# A nanobody against an Amycolatopsis NIPSNAP family protein

The target is a NIPSNAP family protein from an unclassified Amycolatopsis, possibly a single domain of it.

Target sequence: MITCVVDYVIDPAKITEFERFAHAWMRLVAREGGAHHGYFLPAEGASDEARALFSFESLAAYEQYRALFGVDPEFIAADRIRDESGCVVRYRRTFLRPLLPDDD

Starting nanobody, numbered sequentially along the chain: QVQLVESGGGSVQAGGSLRLSCAASGKTLGIEAMGWFRQAPGKEREGVAALYTFSGKTYYADSVKGRFTVSLDNAKNTVYLQMNSLKPEDTALYYCAATDYYYPDPLNPKYYDYWGQGTQVTVSA

In silico complex, binder last:
Amino acid sequence: MITCVVDYVIDPAKITEFERFAHAWMRLVAREGGAHHGYFLPAEGASDEARALFSFESLAAYEQYRALFGVDPEFIAADRIRDESGCVVRYRRTFLRPLLPDDD
Amino acid sequence: QVQLVESGGGSVQAGGSLRLSCAASGKTLGIEAMGWFRQAPGKEREGVAALYTFSGKTYYADSVKGRFTVSLDNAKNTVYLQMNSLKPEDTALYYCAATDYYYPDPLNPKYYDYWGQGTQVTVSA
């Protein structure tokens, strides 16, 4: 299992557009067999930082999902929300191995 | 973390063509953009052409638009710059660059973290 973390810097004046972008993207990850753990939006402290976490069973599964970027109409439509609104100033994607609590 | 190796530079007469290649290796999965930058003697490094790796969307400096084409081979993690109708003004050291960050303007060199060593392009009149 691999977890992708996306660290965003957003334009706070465009939080509504960012939420639309986030909702569309959560649906797309789920559509492609990923587990989206949520978007986490500014509450206290910095007003322009947000984070998203999602996981795939393997790097190969993530790569199949990524192959739809710029090709699949729903992915293009989701990217258009970001591109036309300017709600994202920048972001960085990091790939982590999850270490989960023991069940025992 | 990411290593970039350029090739394809050289000398050509005005009107000629060159194709630059840049192979990326290492932890390349997180790369959001790749691009080509150039620096002529006594000038600041400037963006030439770039693309986002996730969409293939391309961006060009006005001075090269219609003459240069940037492209990506995802299977080889290699970005190319096809340079046609070369002019003496295109003479410079050309750098390949990559970044882990998405920015709305991928032609700004300050946004790039990984750089190749550069390949010289010389265009004679």
């Amino acid at each position: 299992m691999i977890t992708c973390v996306v660290d965003y810097v957003i334009d706070p004046a465009k939080i509504t557009e960012f939420e639309r972008f986030a909702h569309a993207w959560m649906r797309l990850v789920a559509r492609e067999g990923g587990a989206h753990h949520g978007y986490f939006l500014p509450a206290e402290g910095a007003s322009d930082e947000a984070r998203a976490l999602f996981s795939f069973e393997s790097l190969a599964a993530y790569e199949q999902y990524r192959a739809l970027f710029g090709v699949d109409p729903e992915f293009i439509a989701a990217d258009r929300i970001r591109d036309e609104s300017g709600c994202v100033v920048r972001y960085r994607r990091t790939f982590l191995r999850p270490l989960l609590p023991d069940d025992d | 973390q990411v290593q970039l190796v350029e090739s394809g530079g050289g000398s050509v007469q005005a009107g000629g063509s060159l194709r630059l290649s840049c192979a990326a290796s290492g932890k390349t999965l997180g790369i959001e953009a790749m691009g080509w930058f150039r620096q002529a003697p006594g000038k600041e490094r400037e963006g030439v052409a770039a693309l986002y790796t996730f969409s293939g969307k391309t961006y060009y400096a006005d001075s090269v638009k219609g003459r240069f084409t940037v492209s990506l081979d995802n299977a080889k993690n290699t970005v190319y710059l096809q340079m046609n109708s070369l002019k003496p003004e295109d003479t410079a050291l050309y750098y390949c660059a990559a970044t882990d960050y998405y920015y709305p303007d991928p032609l700004n060199p300050k946004y790039y973290d990984y750089w190749g060593q550069g390949t010289q392009v010389t265009v004679s009149a």

All structures and binding outcomes here were predicted by computation, not measured.

## CDR2 and CDR3 on the target's helices and strands

The F54G edit in CDR2 seemed to help predicted binding greatly. F54 had packed against target F69 and R82, whereas glycine only grazed R66 and F69. In CDR1, the I31 backbone traded its hydrogen bond to target R66 for one to R93, which the L29 backbone also engaged. Removing the ring may have let the loops settle better. This design became the parent sequence, the basis for further edits.

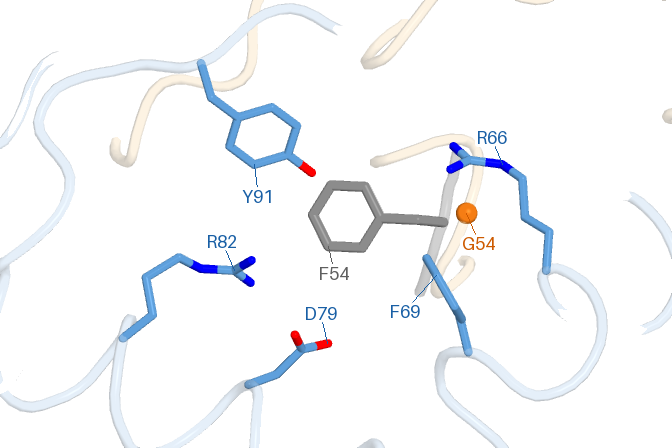
F54G near target R66, F69 and R82, with the old side chain gray, the new one orange and target residues blue. Here and below, any dashes link polar atoms that lie close in one sampled model; the discussion ignores those that don't recur across predictions.

Through Y103M in CDR3, predicted affinity fell sharply. The tyrosine had rested against target R90, but the methionine design could not be placed reliably on the target, leaving the cause unclear. Y103 stayed.

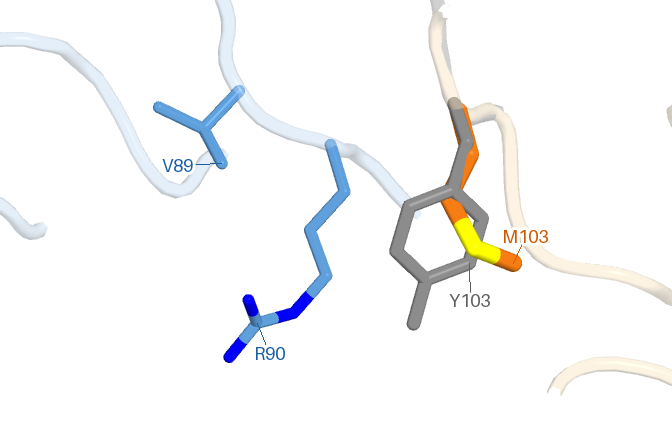
Y103M beside target V89 and R90.

Once Y102W was introduced, the nanobody became a tighter binder in the model. Tryptophan kept the packing on target R82, V88 and Y91 and the backbone hydrogen bond with Y91. It gave up tyrosine's hydrogen bonds to R82 and D83 and its contact with R90, while binder D100 lost a salt bridge and I31 its backbone bond. The broader ring perhaps covered this patch well enough to compensate. W102 was carried forward.

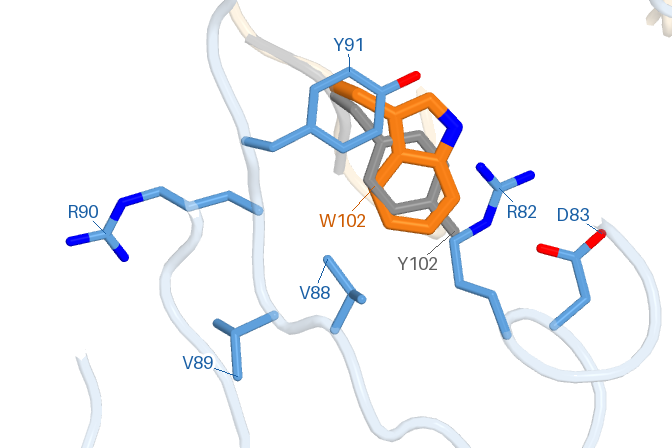
Y102W among target R82, D83, V88 and Y91.

## Around target R66 and R93

E32Y in CDR1 was likely a major setback for predicted binding. The glutamate had formed a salt bridge with target R93 and a hydrogen bond with Y91; with tyrosine, no dependable model of the complex emerged. A bulky, neutral ring probably could not replace a carboxylate beside arginine, and E32 was retained.

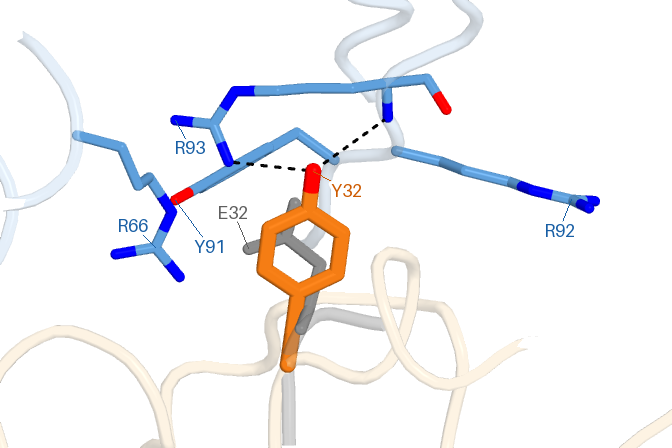
E32Y near target R66, Y91 and R93.

With T53W in CDR2, the binder was predicted to fall far short of the parent sequence. Threonine had hydrogen-bonded to target R66, which tryptophan merely brushed, and binder E32 stopped packing on R93. The site appeared to suit a small polar residue, so T53 remained.

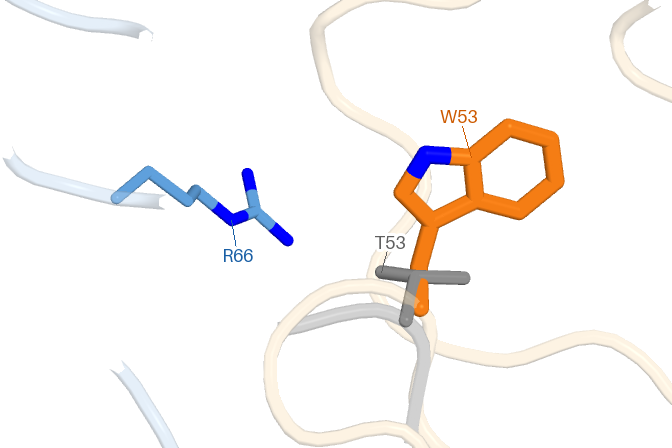
T53W beside target R66.

The paired G30L/D100L edits seemed to improve predicted binding. In CDR1, L30 packed on target F95, which glycine had hardly reached. In CDR3, L100 gave up aspartate's packing on target R92. Binder I31 regained its backbone bond to R93, although E32 lost packing there. New hydrophobic contact was a plausible benefit, but neither edit was tested alone. Both entered the parent sequence.

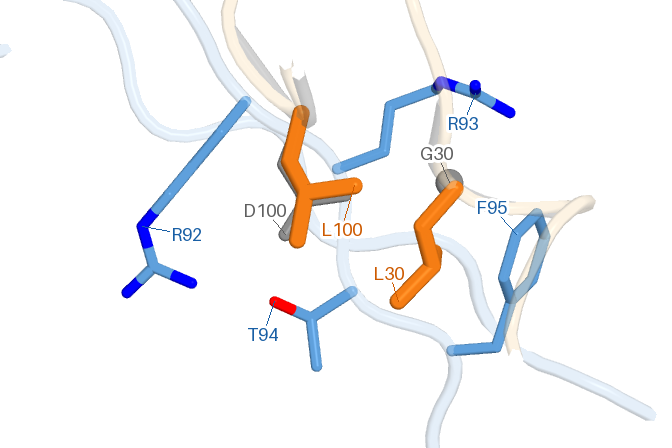
G30L/D100L with target R92, R93 and F95.

## The loops around target F69, R90 and F95

Through G54F/W102Y, which restored two starting residues, computed affinity fell. F54 packed on target F69, and Y102 added a hydrogen bond to R82, but binder S55 lost its F69 contact and the CDR1 contacts shifted. The result agreed with the earlier single edits at these positions, and G54 and W102 were kept.

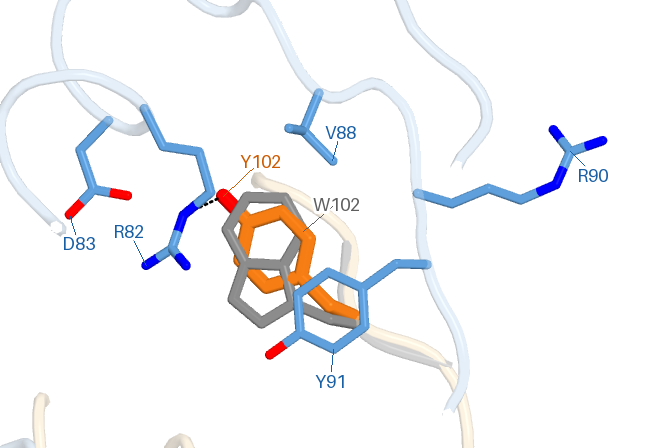
W102Y, one edit of the pair, near target R82, V88 and Y91.

Once Y103W was introduced, predicted binding was neither tighter nor weaker. Tryptophan lay against target R90 just as tyrosine had, so the larger ring apparently offered nothing extra. The parent sequence stood.

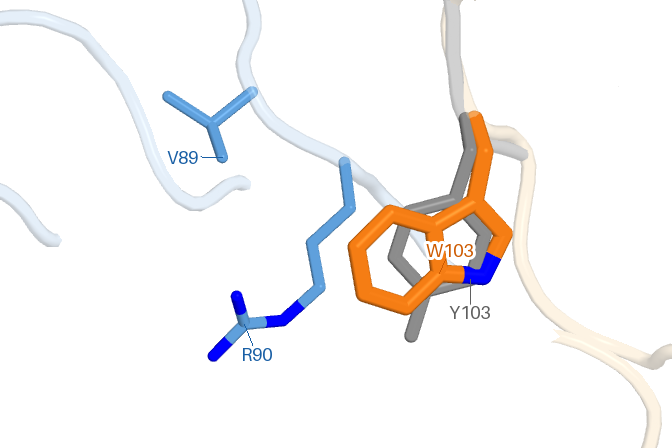
Y103W beside target V89 and R90.

L29Y was likely a wash for predicted affinity. Tyrosine preserved leucine's packing on target L59 and F95 and the backbone bond to R93, while adding packing and a hydrogen bond with E63. Such a bond may only have replaced bonds to water. The edit was not adopted.

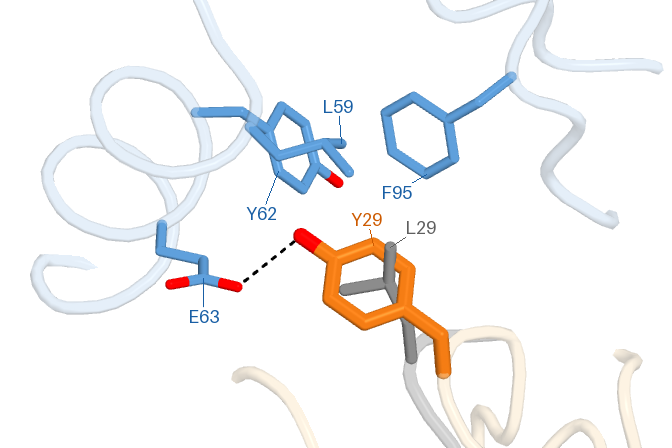
L29Y among target L59, E63 and F95.

With G54F/S55D in place, the binder underperformed the parent sequence in the prediction. F54 packed on target R66 and F69, while D55 gave up serine's F69 contact and brought negative charge close to target D79. Binder T53 and I31 both lost their hydrogen bonds. Crowding, repulsion or both could have been responsible, and the pair was dropped.

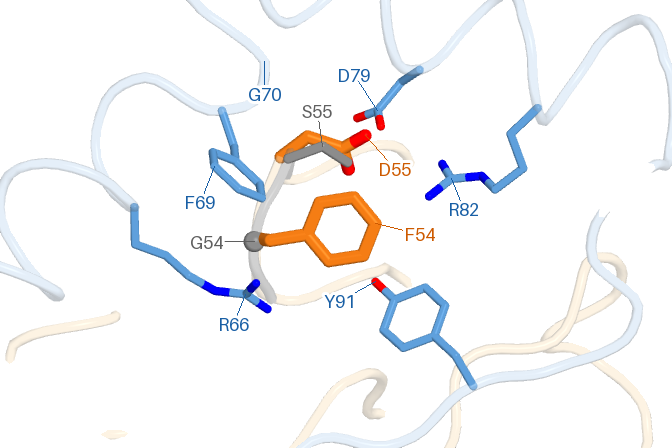
G54F/S55D near target R66, F69, D79 and R82.

The L29I edit seemed to do nothing for predicted binding. Isoleucine held leucine's contacts with target L59, F95 and R93 and also reached E63, suggesting that the branching of this side chain mattered little. L29 stayed.

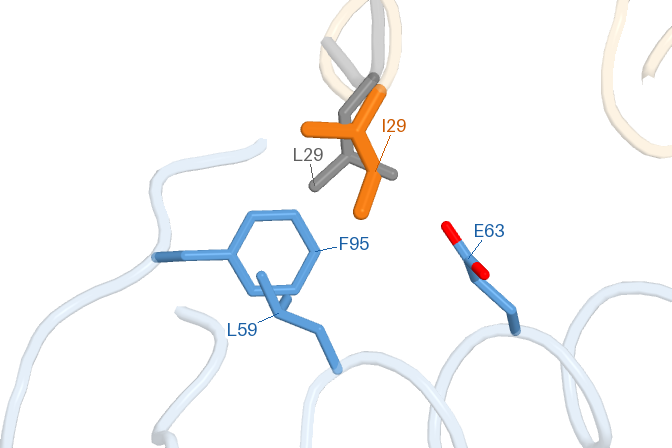
L29I beside target L59, E63 and F95.

Through L100I, computed affinity held steady. Both side chains only skimmed target Y91, R92 and R93, so little was at stake. Binder L30 gained packing and a backbone bond with R93, to no evident benefit, and L100 was retained.

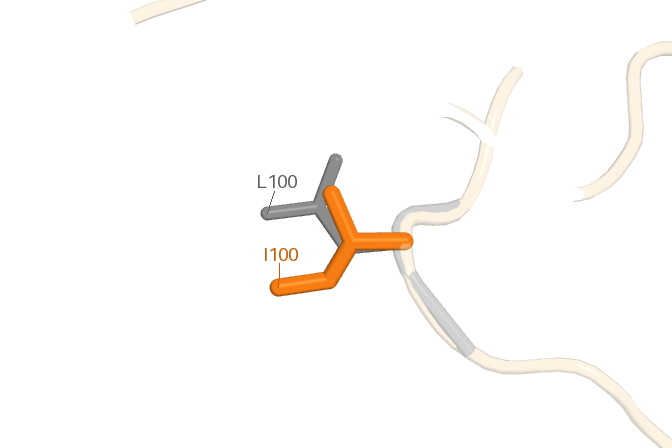
L100I, with no target residue close enough to be drawn.

Once G54L/W102Y was introduced, the nanobody became a weaker binder in the model. L54 packed on target R66, F69 and R93, Y102 hydrogen-bonded to R82, and binder K57 gained a salt bridge with target D83. However, binder E32 and T53 lost their polar links to R66, and S55 left F69. Bulk at 54 may have disturbed its neighbours, though losing tryptophan could also explain the decline. Neither edit was kept.

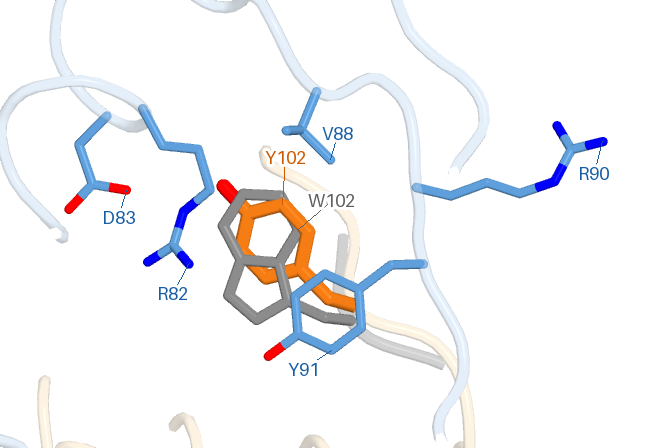
W102Y, one edit of the pair, with target R82, V88, R90 and Y91.

## Target R66, D79 and their neighbours

E32M/S55G was likely a setback for predicted binding. Methionine packed on target Y91 and R93 but could not reproduce glutamate's salt bridges with R66 and R93 or its hydrogen bond to Y91. Glycine at 55 made only glancing contact with target F69, where serine had packed. The lost charge was a plausible cause, as with E32Y, but the edits were not separated. Both were discarded.

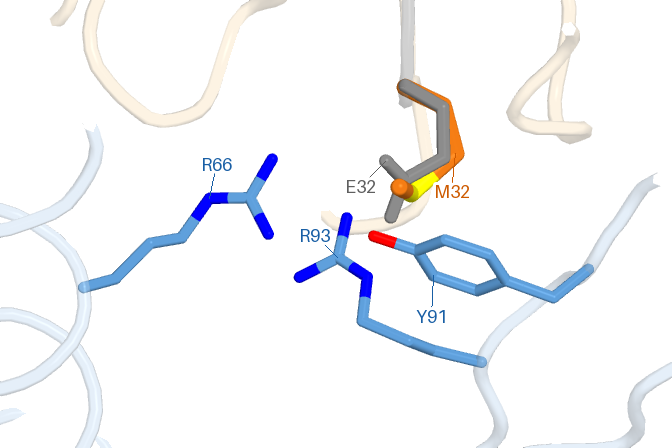
E32M, one edit of the pair, near target R66, Y91 and R93.

With S55F in place, the binder was predicted to trail the parent sequence. Phenylalanine kept the contact with target F69 and extended to D79 and R82. Covering these charged groups with a nonpolar ring may have cost more than the packing returned. S55 remained.

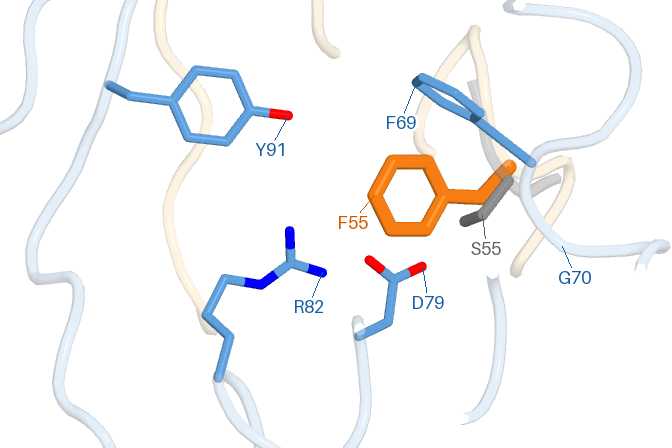
S55F among target F69, D79 and R82.

The L29D/G54K edits seemed to hurt predicted binding badly. D29 kept the backbone bond to target R93 but lost the packing on L59 and F95 and approached the acidic E63. K54 packed on target R66 and F69 and hydrogen-bonded to Y91, yet sat near the positive R82. Binder I31 also lost its backbone bond. Repulsion at either site may have contributed, and the pair was set aside.

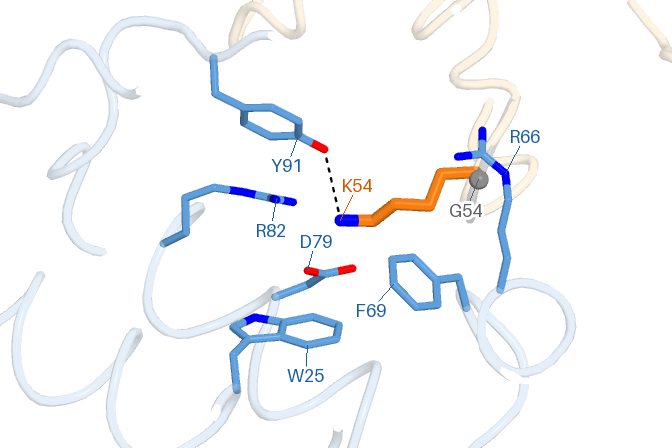
G54K, one edit of the pair, near target R66, F69, R82 and Y91.

## The edges at target R90 and L59

Through Y103N, predicted affinity stayed about level. Asparagine scarcely met target V89 and R90, where tyrosine had packed on R90, and binder S55 lost its F69 contact. A ring at 103 thus appeared dispensable in this parent sequence, leaving the earlier methionine result unexplained. Y103 was kept.

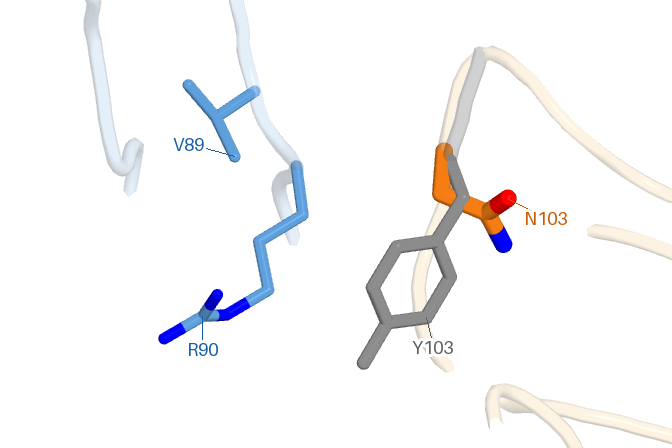
Y103N beside target V89 and R90.

Once L29Q was introduced, the binder was expected to be neither tighter nor weaker. Glutamine lost the packing on target L59 and F95 but kept the backbone bond to R93, while binder L30 gained packing on R93. Lost packing at 29 therefore seemed insufficient to explain the L29D/G54K result. The parent sequence was unchanged.

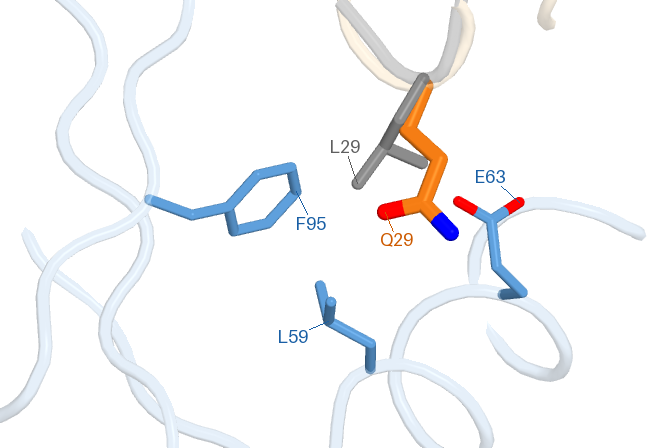
L29Q near target L59, E63 and F95.

## What the target asks of a binder

The best design carried G30L/F54G/D100L/Y102W. It was predicted to bind far better than the starting nanobody, with a confidently modelled interface.

Final sequence: QVQLVESGGGSVQAGGSLRLSCAASGKTLLIEAMGWFRQAPGKEREGVAALYTGSGKTYYADSVKGRFTVSLDNAKNTVYLQMNSLKPEDTALYYCAATLYWYPDPLNPKYYDYWGQGTQVTVSA

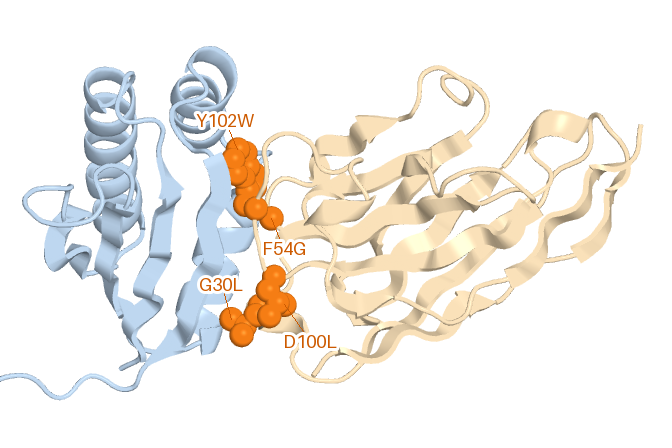
The final complex, with the target pale blue, the binder pale orange and side chains that differ from the start as orange spheres.

The predictions favored a polar core: glutamate at binder position 32 for target R66, R93 and Y91, a small hydrogen-bonding residue at 53 for R66, and backbone bonds from 29 and 31 to R93. In CDR3 they favored tryptophan at 102, packed on target R82, V88 and Y91 and paired with the Y91 backbone, beside binder Y101 on target R90 and R92. In CDR2 they preferred glycine at 54 and serine at 55, next to target F69. Leucines at 30 and 100 helped as a pair, with L30 resting on target F95.

Binder position 29 tolerated leucine, isoleucine, tyrosine or glutamine, and 103 tolerated tyrosine, tryptophan or asparagine, though methionine fared poorly. The predictions argued against bulk at 53 to 55 and against removing the charge at 32. On the evidence of paired edits only, they also discouraged placing like charges near target E63, D79 or R82. Added contacts alone were a poor guide to predicted affinity.